Interviewer: The target is an HTH luxR-type domain-containing protein from Flavobacteriales: MGLIKDKENVIKQKNLERDKLKQKLNVAFDEVISLAKENDASFLIRFQEVYPKVCEKLLEVNPKLVNTELSLCAMIWLNFSSKNIAQYTHVQPKTVQTKKYRLRKKLDLPEGTNLYVWIKNL

The starting nanobody, numbered sequentially, is: EVQLVESGGGQVETGGSLRLSCQASGSTSSILFMAWFRQRPGKEREFVATIIIESGSTTYGSSVKGRFTISRDNAKSTVYLQMNSLKPEDTAVYYCYALLKDDTSWGQGTQVTVSS

The predicted pose of the binder on its target:
Amino acid sequence: MGLIKDKENVIKQKNLERDKLKQKLNVAFDEVISLAKENDASFLIRFQEVYPKVCEKLLEVNPKLVNTELSLCAMIWLNFSSKNIAQYTHVQPKTVQTKKYRLRKKLDLPEGTNLYVWIKNL
Amino acid sequence: EVQLVESGGGQVETGGSLRLSCQASGSTSSILFMAWFRQRPGKEREFVATIIIESGSTTYGSSVKGRFTISRDNAKSTVYLQMNSLKPEDTAVYYCYALLKDDTSWGQGTQVTVSS
Repeated sequence: MGLIKDKENVIKQKNLERDKLKQKLNVAFDEVISLAKENDASFLIRFQEVYPKVCEKLLEVNPKLVNTELSLCAMIWLNFSSKNIAQYTHVQPKTVQTKKYRLRKKLDLPEGTNLYVWIKNL
Repeated sequence: EVQLVESGGGQVETGGSLRLSCQASGSTSSILFMAWFRQRPGKEREFVATIIIESGSTTYGSSVKGRFTISRDNAKSTVYLQMNSLKPEDTAVYYCYALLKDDTSWGQGTQVTVSS
């Protein structure tokens, strides 16, 4: 009886730890989304804290990427459309398309590569 | 503008340790995060570690995780890379990097050589 109760308590503790982690991740994701929509200056830094591997991989591909280019990659990774990005950053959609074109060149992507798929698979 | 100067490189035997330093000067309050990259012989430059200046949050490349530790001394505007359990494949030029809002800054690099 004592040994079975000990195992049940260990399982309970692991389930509680998993639920706490899941809640933390949901809150962090919502915060990152809100910062992007607000065009907040903290967006990229918070994105880097929550999803560090994205920026790490991007800088390995091109270490000359700057904050504004990394921020665009982060918004693409979050699956924001050009229309969304233009709205949040207060520019025209055509400006976002030009930035995406320049980003493709800076990342040296093969012709025909889908930018959103490529960034998501980092 | 920000200038970065690395130091602490050198030659060490397998299993040894080294501590790299990167001192920042200039407009250091504009730095968002700092990082270490390295370029191994015949390889592309690769990510090693980052530290976010305000929060102290760190991340590491998979090949160095658990062996290397990045840290910062805010009073000295200096970032460190403590490298433990060094392997021959850690032989590289190590570069300090700083991300600013509209620019980046790179150090000139410091050589680390790990002998078998």

Designer: All structures and binding outcomes here are predictions, untested by experiment.

Interviewer: The first design carries L32N and D103G. What do the old residues touch?

Designer: Leu32 in CDR1 packs against target Ile45, and Asp103 in CDR3 grazes target Val66. Computed binding drops sharply, with no reliable pose to show which substitution is responsible. The start remains the baseline.

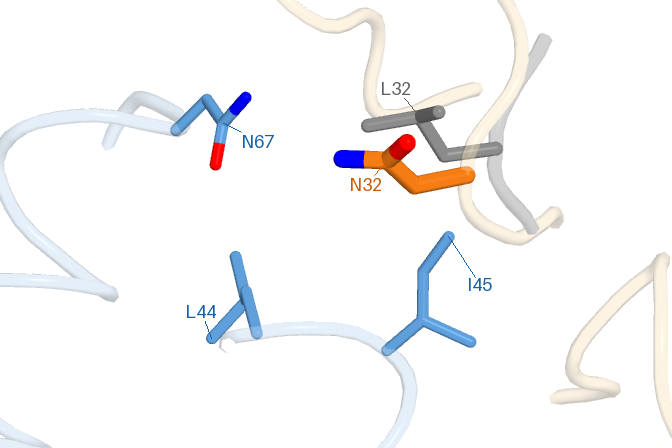
L32N near target Leu44, Ile45 and Asn67, with the old side chain gray, the new orange and the target blue. In every panel, a dashed line is a polar contact in that particular model; the text goes by what most predictions agree on, which may be fewer bonds.

Interviewer: What about I52L with T104N?

Designer: Ile52 in CDR2 lies against target Ile45, Gln48 and Glu49, while Thr104 in CDR3 skims target Leu65 and Val66. Predicted affinity is lower, and the placement is uncertain. Leucine's different branching may fit less well.

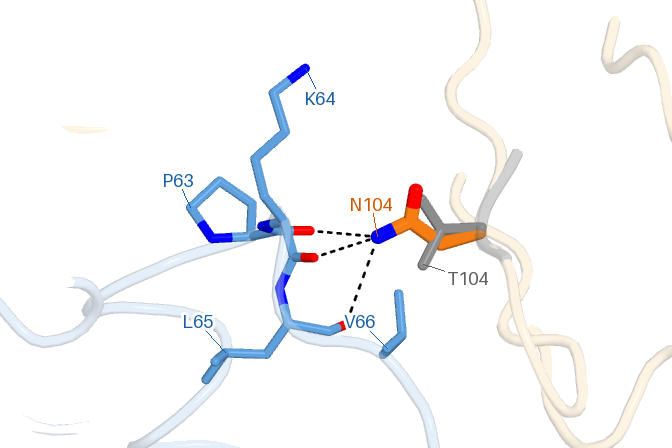
T104N beside target Pro63, Lys64, Leu65 and Val66.

Interviewer: And F33N with T50N?

Designer: Phe33 in CDR1 rests on target Ile45, and Thr50 in CDR2 just reaches target Gln48. This is a large predicted loss, without a dependable pose. A small polar amide probably cannot replace the ring's hydrophobic surface.

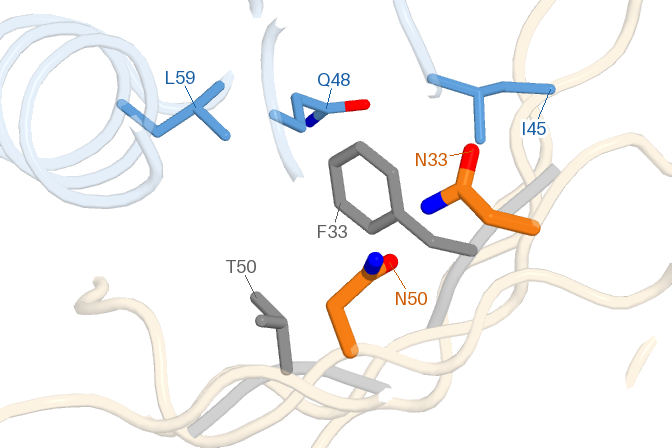
F33N and T50N with target Ile45, Gln48 and Leu59.

Interviewer: How do L32Y, T59Y and D103L fare?

Designer: Leu32 meets target Ile45, and Asp103 grazes target Val66. Thr59 in CDR2 touches target Pro52 and hydrogen-bonds to target Glu56. The combination is computed to be very unfavorable. No clear pose emerges, though the bulky tyrosines might crowd the interface.

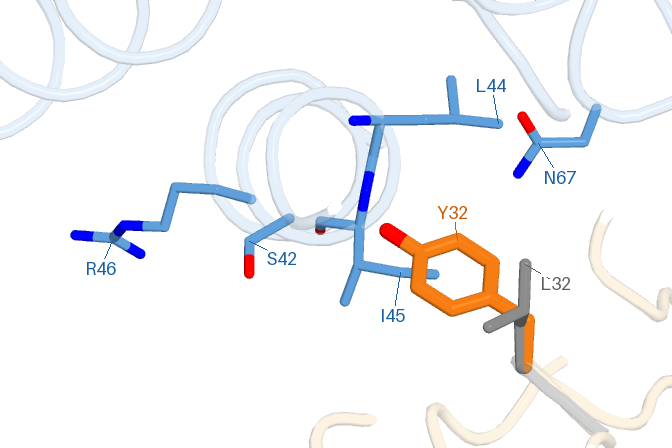
L32Y overlaid on the earlier pose, near target Ser42, Ile45 and Arg46.

Interviewer: What happens with S57K and L99S?

Designer: Ser57 in CDR2 brushes target Glu49, and Leu99 in CDR3 leans on target Asn67. Computed binding falls steeply, leaving the placement unresolved. Serine may be too small to fill leucine's space.

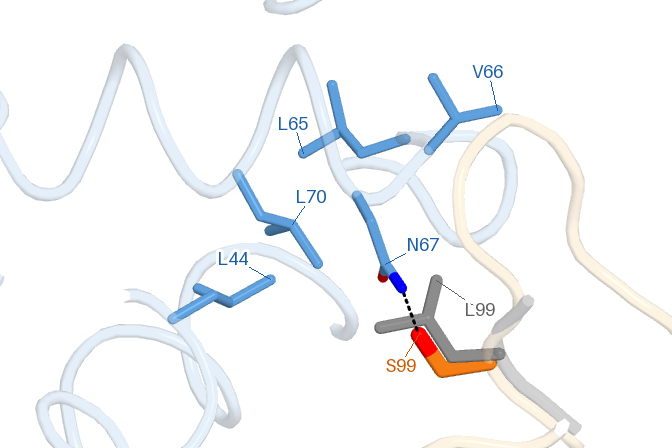
L99S among target Leu44, Asn67 and Leu70.

Interviewer: And F33W, K101M and T104N together?

Designer: Phe33 contacts target Ile45. In CDR3, Lys101 hardly reaches target Asn67, and Thr104 skims target Leu65 and Val66. This is a predicted gain and becomes the baseline. Trp33 keeps target Ile45 and adds Gln48. Met101 packs against target Ala41 and makes a backbone hydrogen bond to target Asn67, while Asn104 bonds to the backbone of target Leu65. A broader ring, an uncharged chain and a longer-reaching amide could each help, but their contributions cannot be separated.

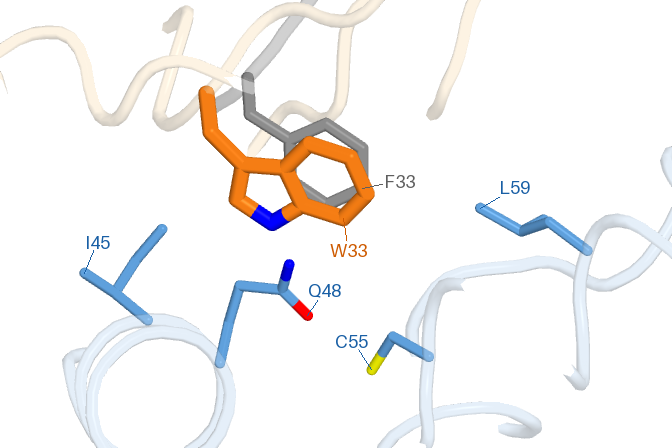
F33W with target Ile45, Gln48, Cys55 and Leu59.

Interviewer: What do L32N and S57K do on that baseline?

Designer: Leu32 still meets target Ile45, and Ser57 has no consistent partner. Computed binding goes up, so both carry forward. Asn32 retains the contact, and Lys57 brushes target Glu49, perhaps adding charge attraction. Leu99 gains target Ile45 as Trp33 loses it, and Met101 picks up target Ser42. Both substitutions appear earlier in losing designs, so accompanying changes evidently matter.

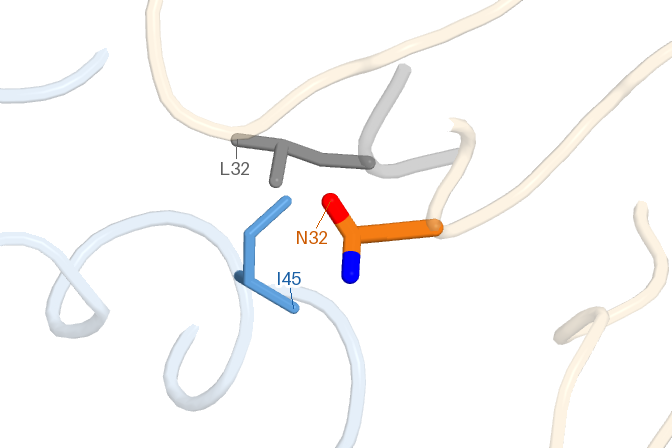
L32N beside target Ile45.

Interviewer: How about W33L and M101T?

Designer: Trp33 lies on target Gln48, while Met101 covers target Ala41 and Ser42 and bonds through its backbone to target Asn67. Predicted affinity is much lower, with no trustworthy pose. Both replacements are smaller and may leave gaps.

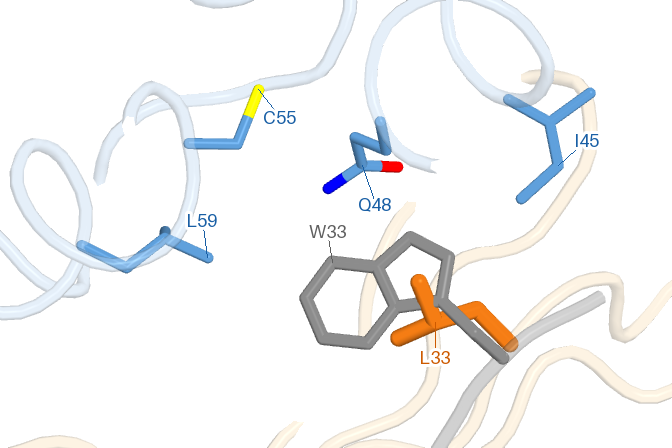
W33L near target Ile45 and Gln48.

Interviewer: And K57I with M101E?

Designer: Lys57 lightly touches target Glu49, and Met101 engages target Ala41, Ser42 and Asn67. The predicted loss is large, and the complex is poorly defined. Removing a positive charge and adding a negative one may suit this glutamate-rich site badly.

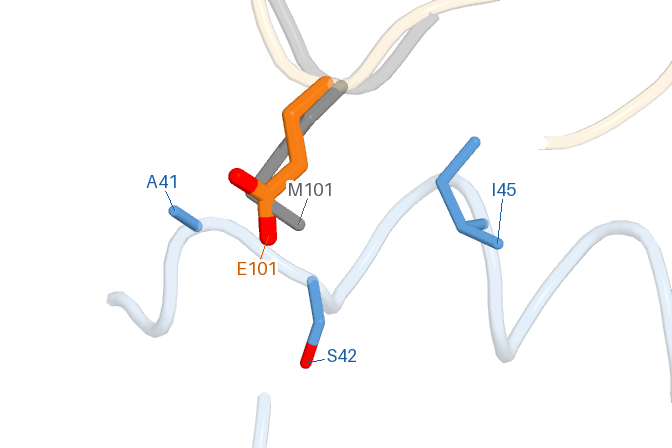
M101E with target Ala41, Ser42 and Ile45.

Interviewer: What of Y97Q, D103Y and N104S?

Designer: Tyr97 in CDR3 presses on target Leu59. Asp103's backbone hydrogen-bonds to target Asn67, and Asn104 bonds to both that residue and the target's Leu65 backbone. Computed binding goes far down, with no settled pose. Glutamine lacks the ring, and serine may be too short to bridge two partners.

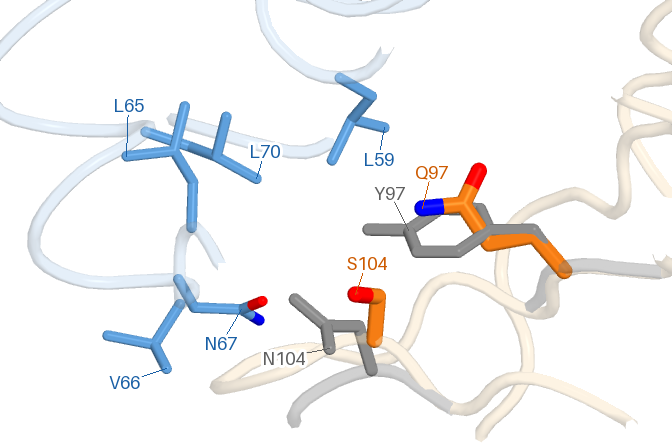
N104S and Y97Q overlaid on the earlier pose, with target Leu59, Leu65 and Asn67.

Interviewer: How does L99A with M101F compare?

Designer: Leu99 now nestles against target Leu44 and Ile45, while Met101 engages target Ala41, Ser42 and Asn67. Predicted affinity is far lower, and no reliable pose emerges. Alanine probably leaves a hollow beside the target helix, and a rigid ring may not fit where flexible methionine does.

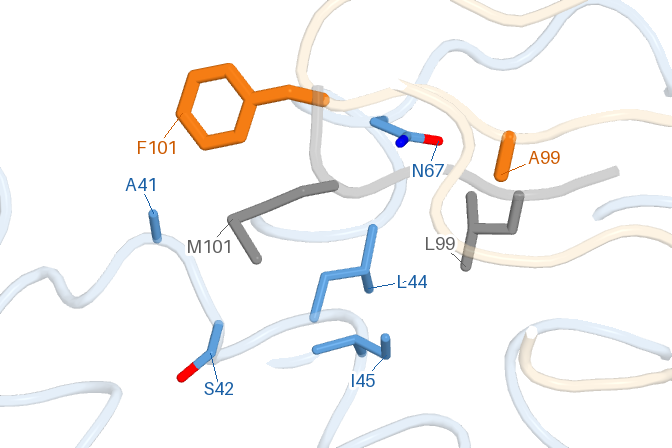
M101F and L99A with target Ala41, Ser42, Leu44 and Ile45.

Interviewer: Then T50V and I52T?

Designer: In this baseline, Thr50 hydrogen-bonds to target Glu56, and Ile52 rests against target Glu49. The pair is computed to be strongly unfavorable. Its placement is uncertain, but valine lacks the hydroxyl that bonds to the carboxylate, which plausibly contributes.

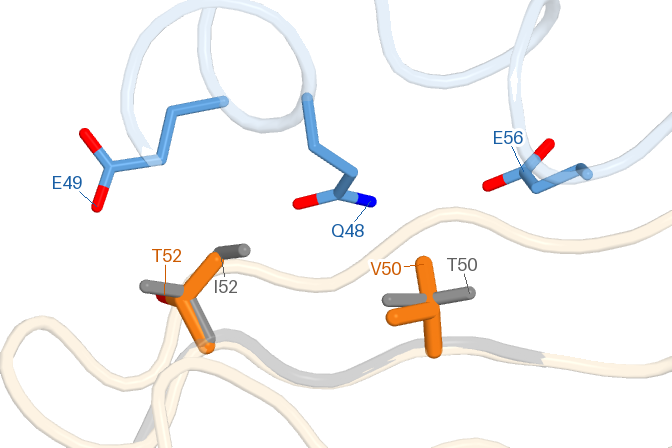
T50V and I52T overlaid on the earlier pose, with target Gln48, Glu49 and Glu56.

Interviewer: What about Y97M, M101W and D102G?

Designer: Tyr97 contacts target Leu59, Met101 meets target Ala41, Ser42 and Asn67, and Asp102 in CDR3 only grazes that asparagine. The result is a large predicted loss, with the pose unresolved. Tryptophan may be too bulky, methionine may cover less than tyrosine's ring, and glycine could loosen the loop.

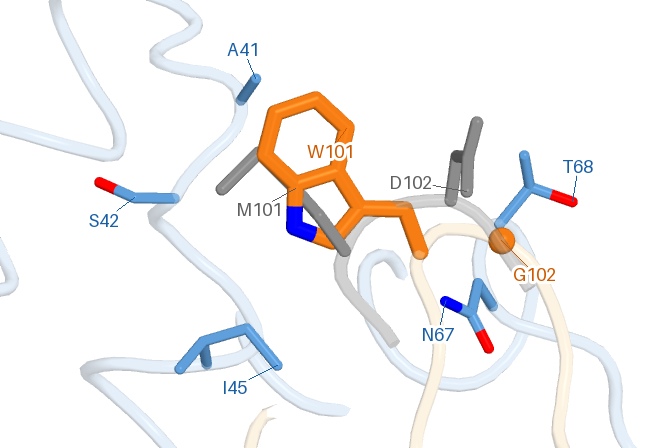
M101W and D102G overlaid on the earlier pose, near target Ala41, Ser42 and Asn67.

Interviewer: And N32F with T50D?

Designer: Asn32 sits against target Ile45, and Thr50 bonds to target Glu56. Computed binding goes down sharply, and the modelled nanobody moves elsewhere. Phe32 lies on target Glu17, Arg18 and Leu21, while Asp50 brushes target Lys14. Repulsion between the new aspartate and target Glu56 could disfavor the original site.

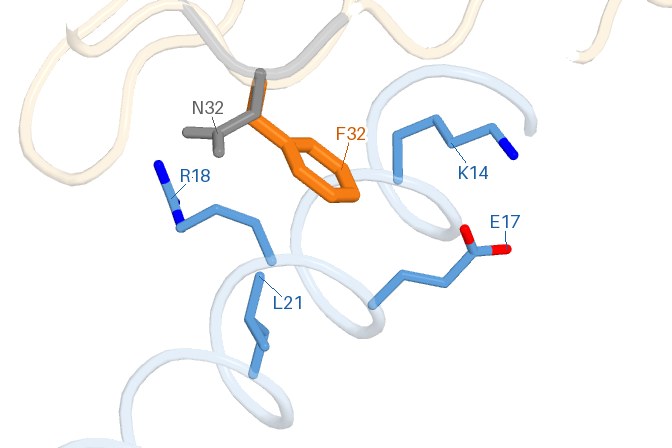
N32F with the old binder overlaid on the new pose, near target Lys14, Glu17, Arg18 and Leu21.

Interviewer: How do Y97F and L99M fare?

Designer: Tyr97 presses on target Leu59, and Leu99 on target Leu44 and Ile45. Predicted affinity is higher, making this the baseline. Phe97 keeps target Leu59, suggesting that the hydroxyl is dispensable. Met99 holds target Leu44 and trades Ile45 for Asn67, perhaps because its unbranched chain fits between them more easily. Neither substitution is assessed alone.

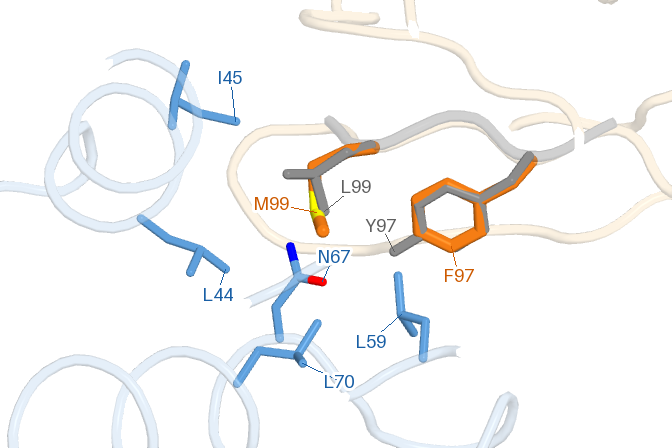
L99M and Y97F with target Leu44, Ile45, Leu59 and Asn67.

Interviewer: What happens with I52P, F97E and D102N?

Designer: Ile52 now only skims target Glu49, Phe97 rests on target Leu59, and Asp102 grazes target Asn67. This design is computed to be highly unfavorable and has no dependable pose. Glutamate is probably a poor partner for leucine, and proline could distort CDR2.

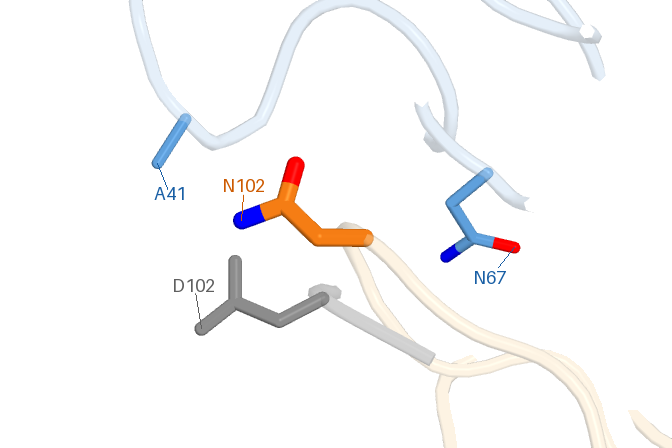
D102N overlaid on the earlier pose, near target Ala41 and Asn67.

Interviewer: And N32L with M101E?

Designer: Asn32 touches target Ile45, and Met101 engages target Ala41, Ser42 and Asn67. Computed binding falls steeply, with the placement unclear. Leu32 already accompanies Met101 in an earlier baseline, so the charged glutamate is the likelier cause, though it is not isolated.

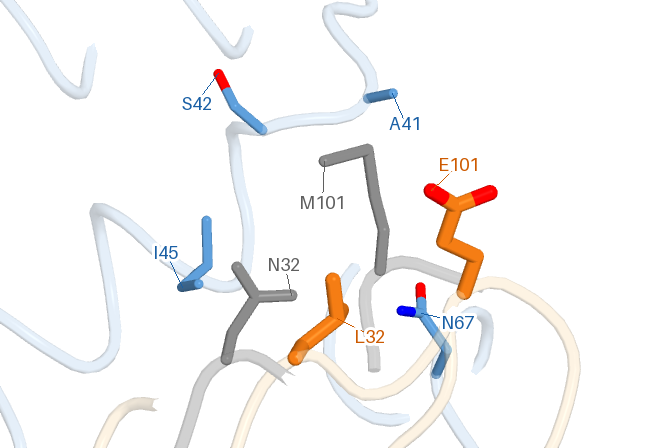
M101E and N32L with target Ala41, Ser42, Ile45 and Asn67.

Interviewer: What do M99T and D103S do?

Designer: Met99 lies against target Leu44 and Asn67, and Asp103's backbone bonds to the latter. The predicted loss is large. Ser103 preserves the backbone bond, and Thr99 hydrogen-bonds to target Asn67 but gives up the packing. Elsewhere, Phe37 loses target Glu60, Thr50 its bond to target Glu56, and Met101 target Ser42. The new polar contact apparently cannot make up for the poorer fit.

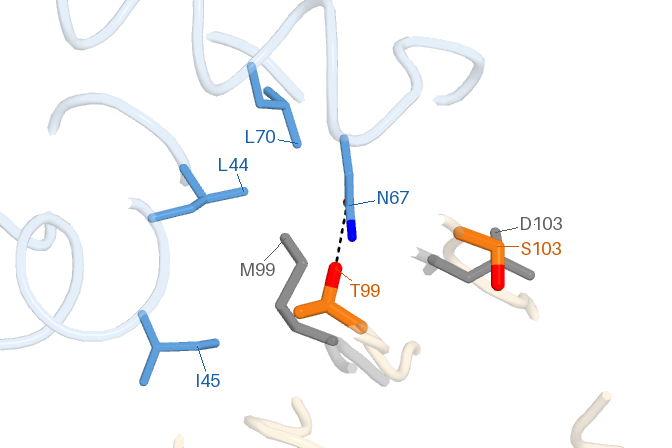
M99T and D103S with target Leu44, Ile45, Asn67 and Leu70.

Interviewer: Which design is best overall?

Designer: The one carrying L32N, F33W, S57K, Y97F, L99M, K101M and T104N, with predicted affinity far higher than the start: EVQLVESGGGQVETGGSLRLSCQASGSTSSINWMAWFRQRPGKEREFVATIIIESGKTTYGSSVKGRFTISRDNAKSTVYLQMNSLKPEDTAVYYCFAMLMDDNSWGQGTQVTVSS

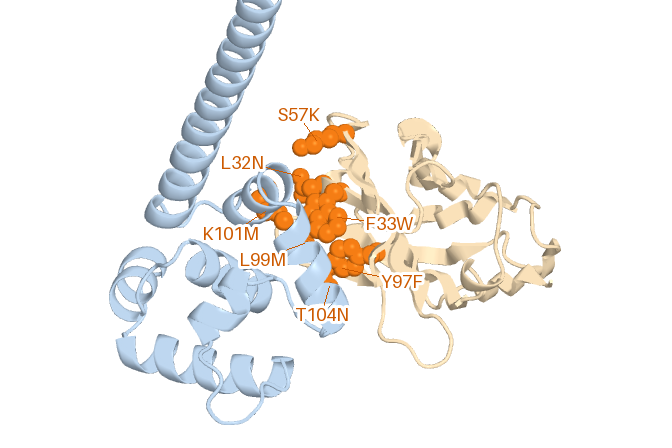
The final complex, with the target pale blue, the binder pale orange and the changed side chains as orange spheres.

Interviewer: What does this target want from a binder?

Designer: The predictions favor aromatic cover for target Leu59, supplied by Phe97 and the framework's Phe37 and Trp106. Also in the framework, Phe47 lies along target Glu56 and Glu60, while Arg45 and Trp106 meet target Pro63. CDR1 sets Asn32 against target Ile45 and a large ring, Trp33, against target Gln48. Flexible hydrophobic methionines suit binder positions 99 and 101, covering target Leu44, Ala41 and Ser42.

They also favor matching polar groups: Thr50 and Thr59 for target Glu56, Lys57 for the backbone of target Glu49, and Asn104 for target Asn67 and the Leu65 backbone. Binder positions 100, 101 and 103 add backbone bonds to target Asn67.

Because substitutions come in groups, the cautions are inferences. The predictions argue against small residues at binder position 99, short, charged or aromatic ones at 101, losing the rings at 33 or 97, and removing the hydroxyl at 50.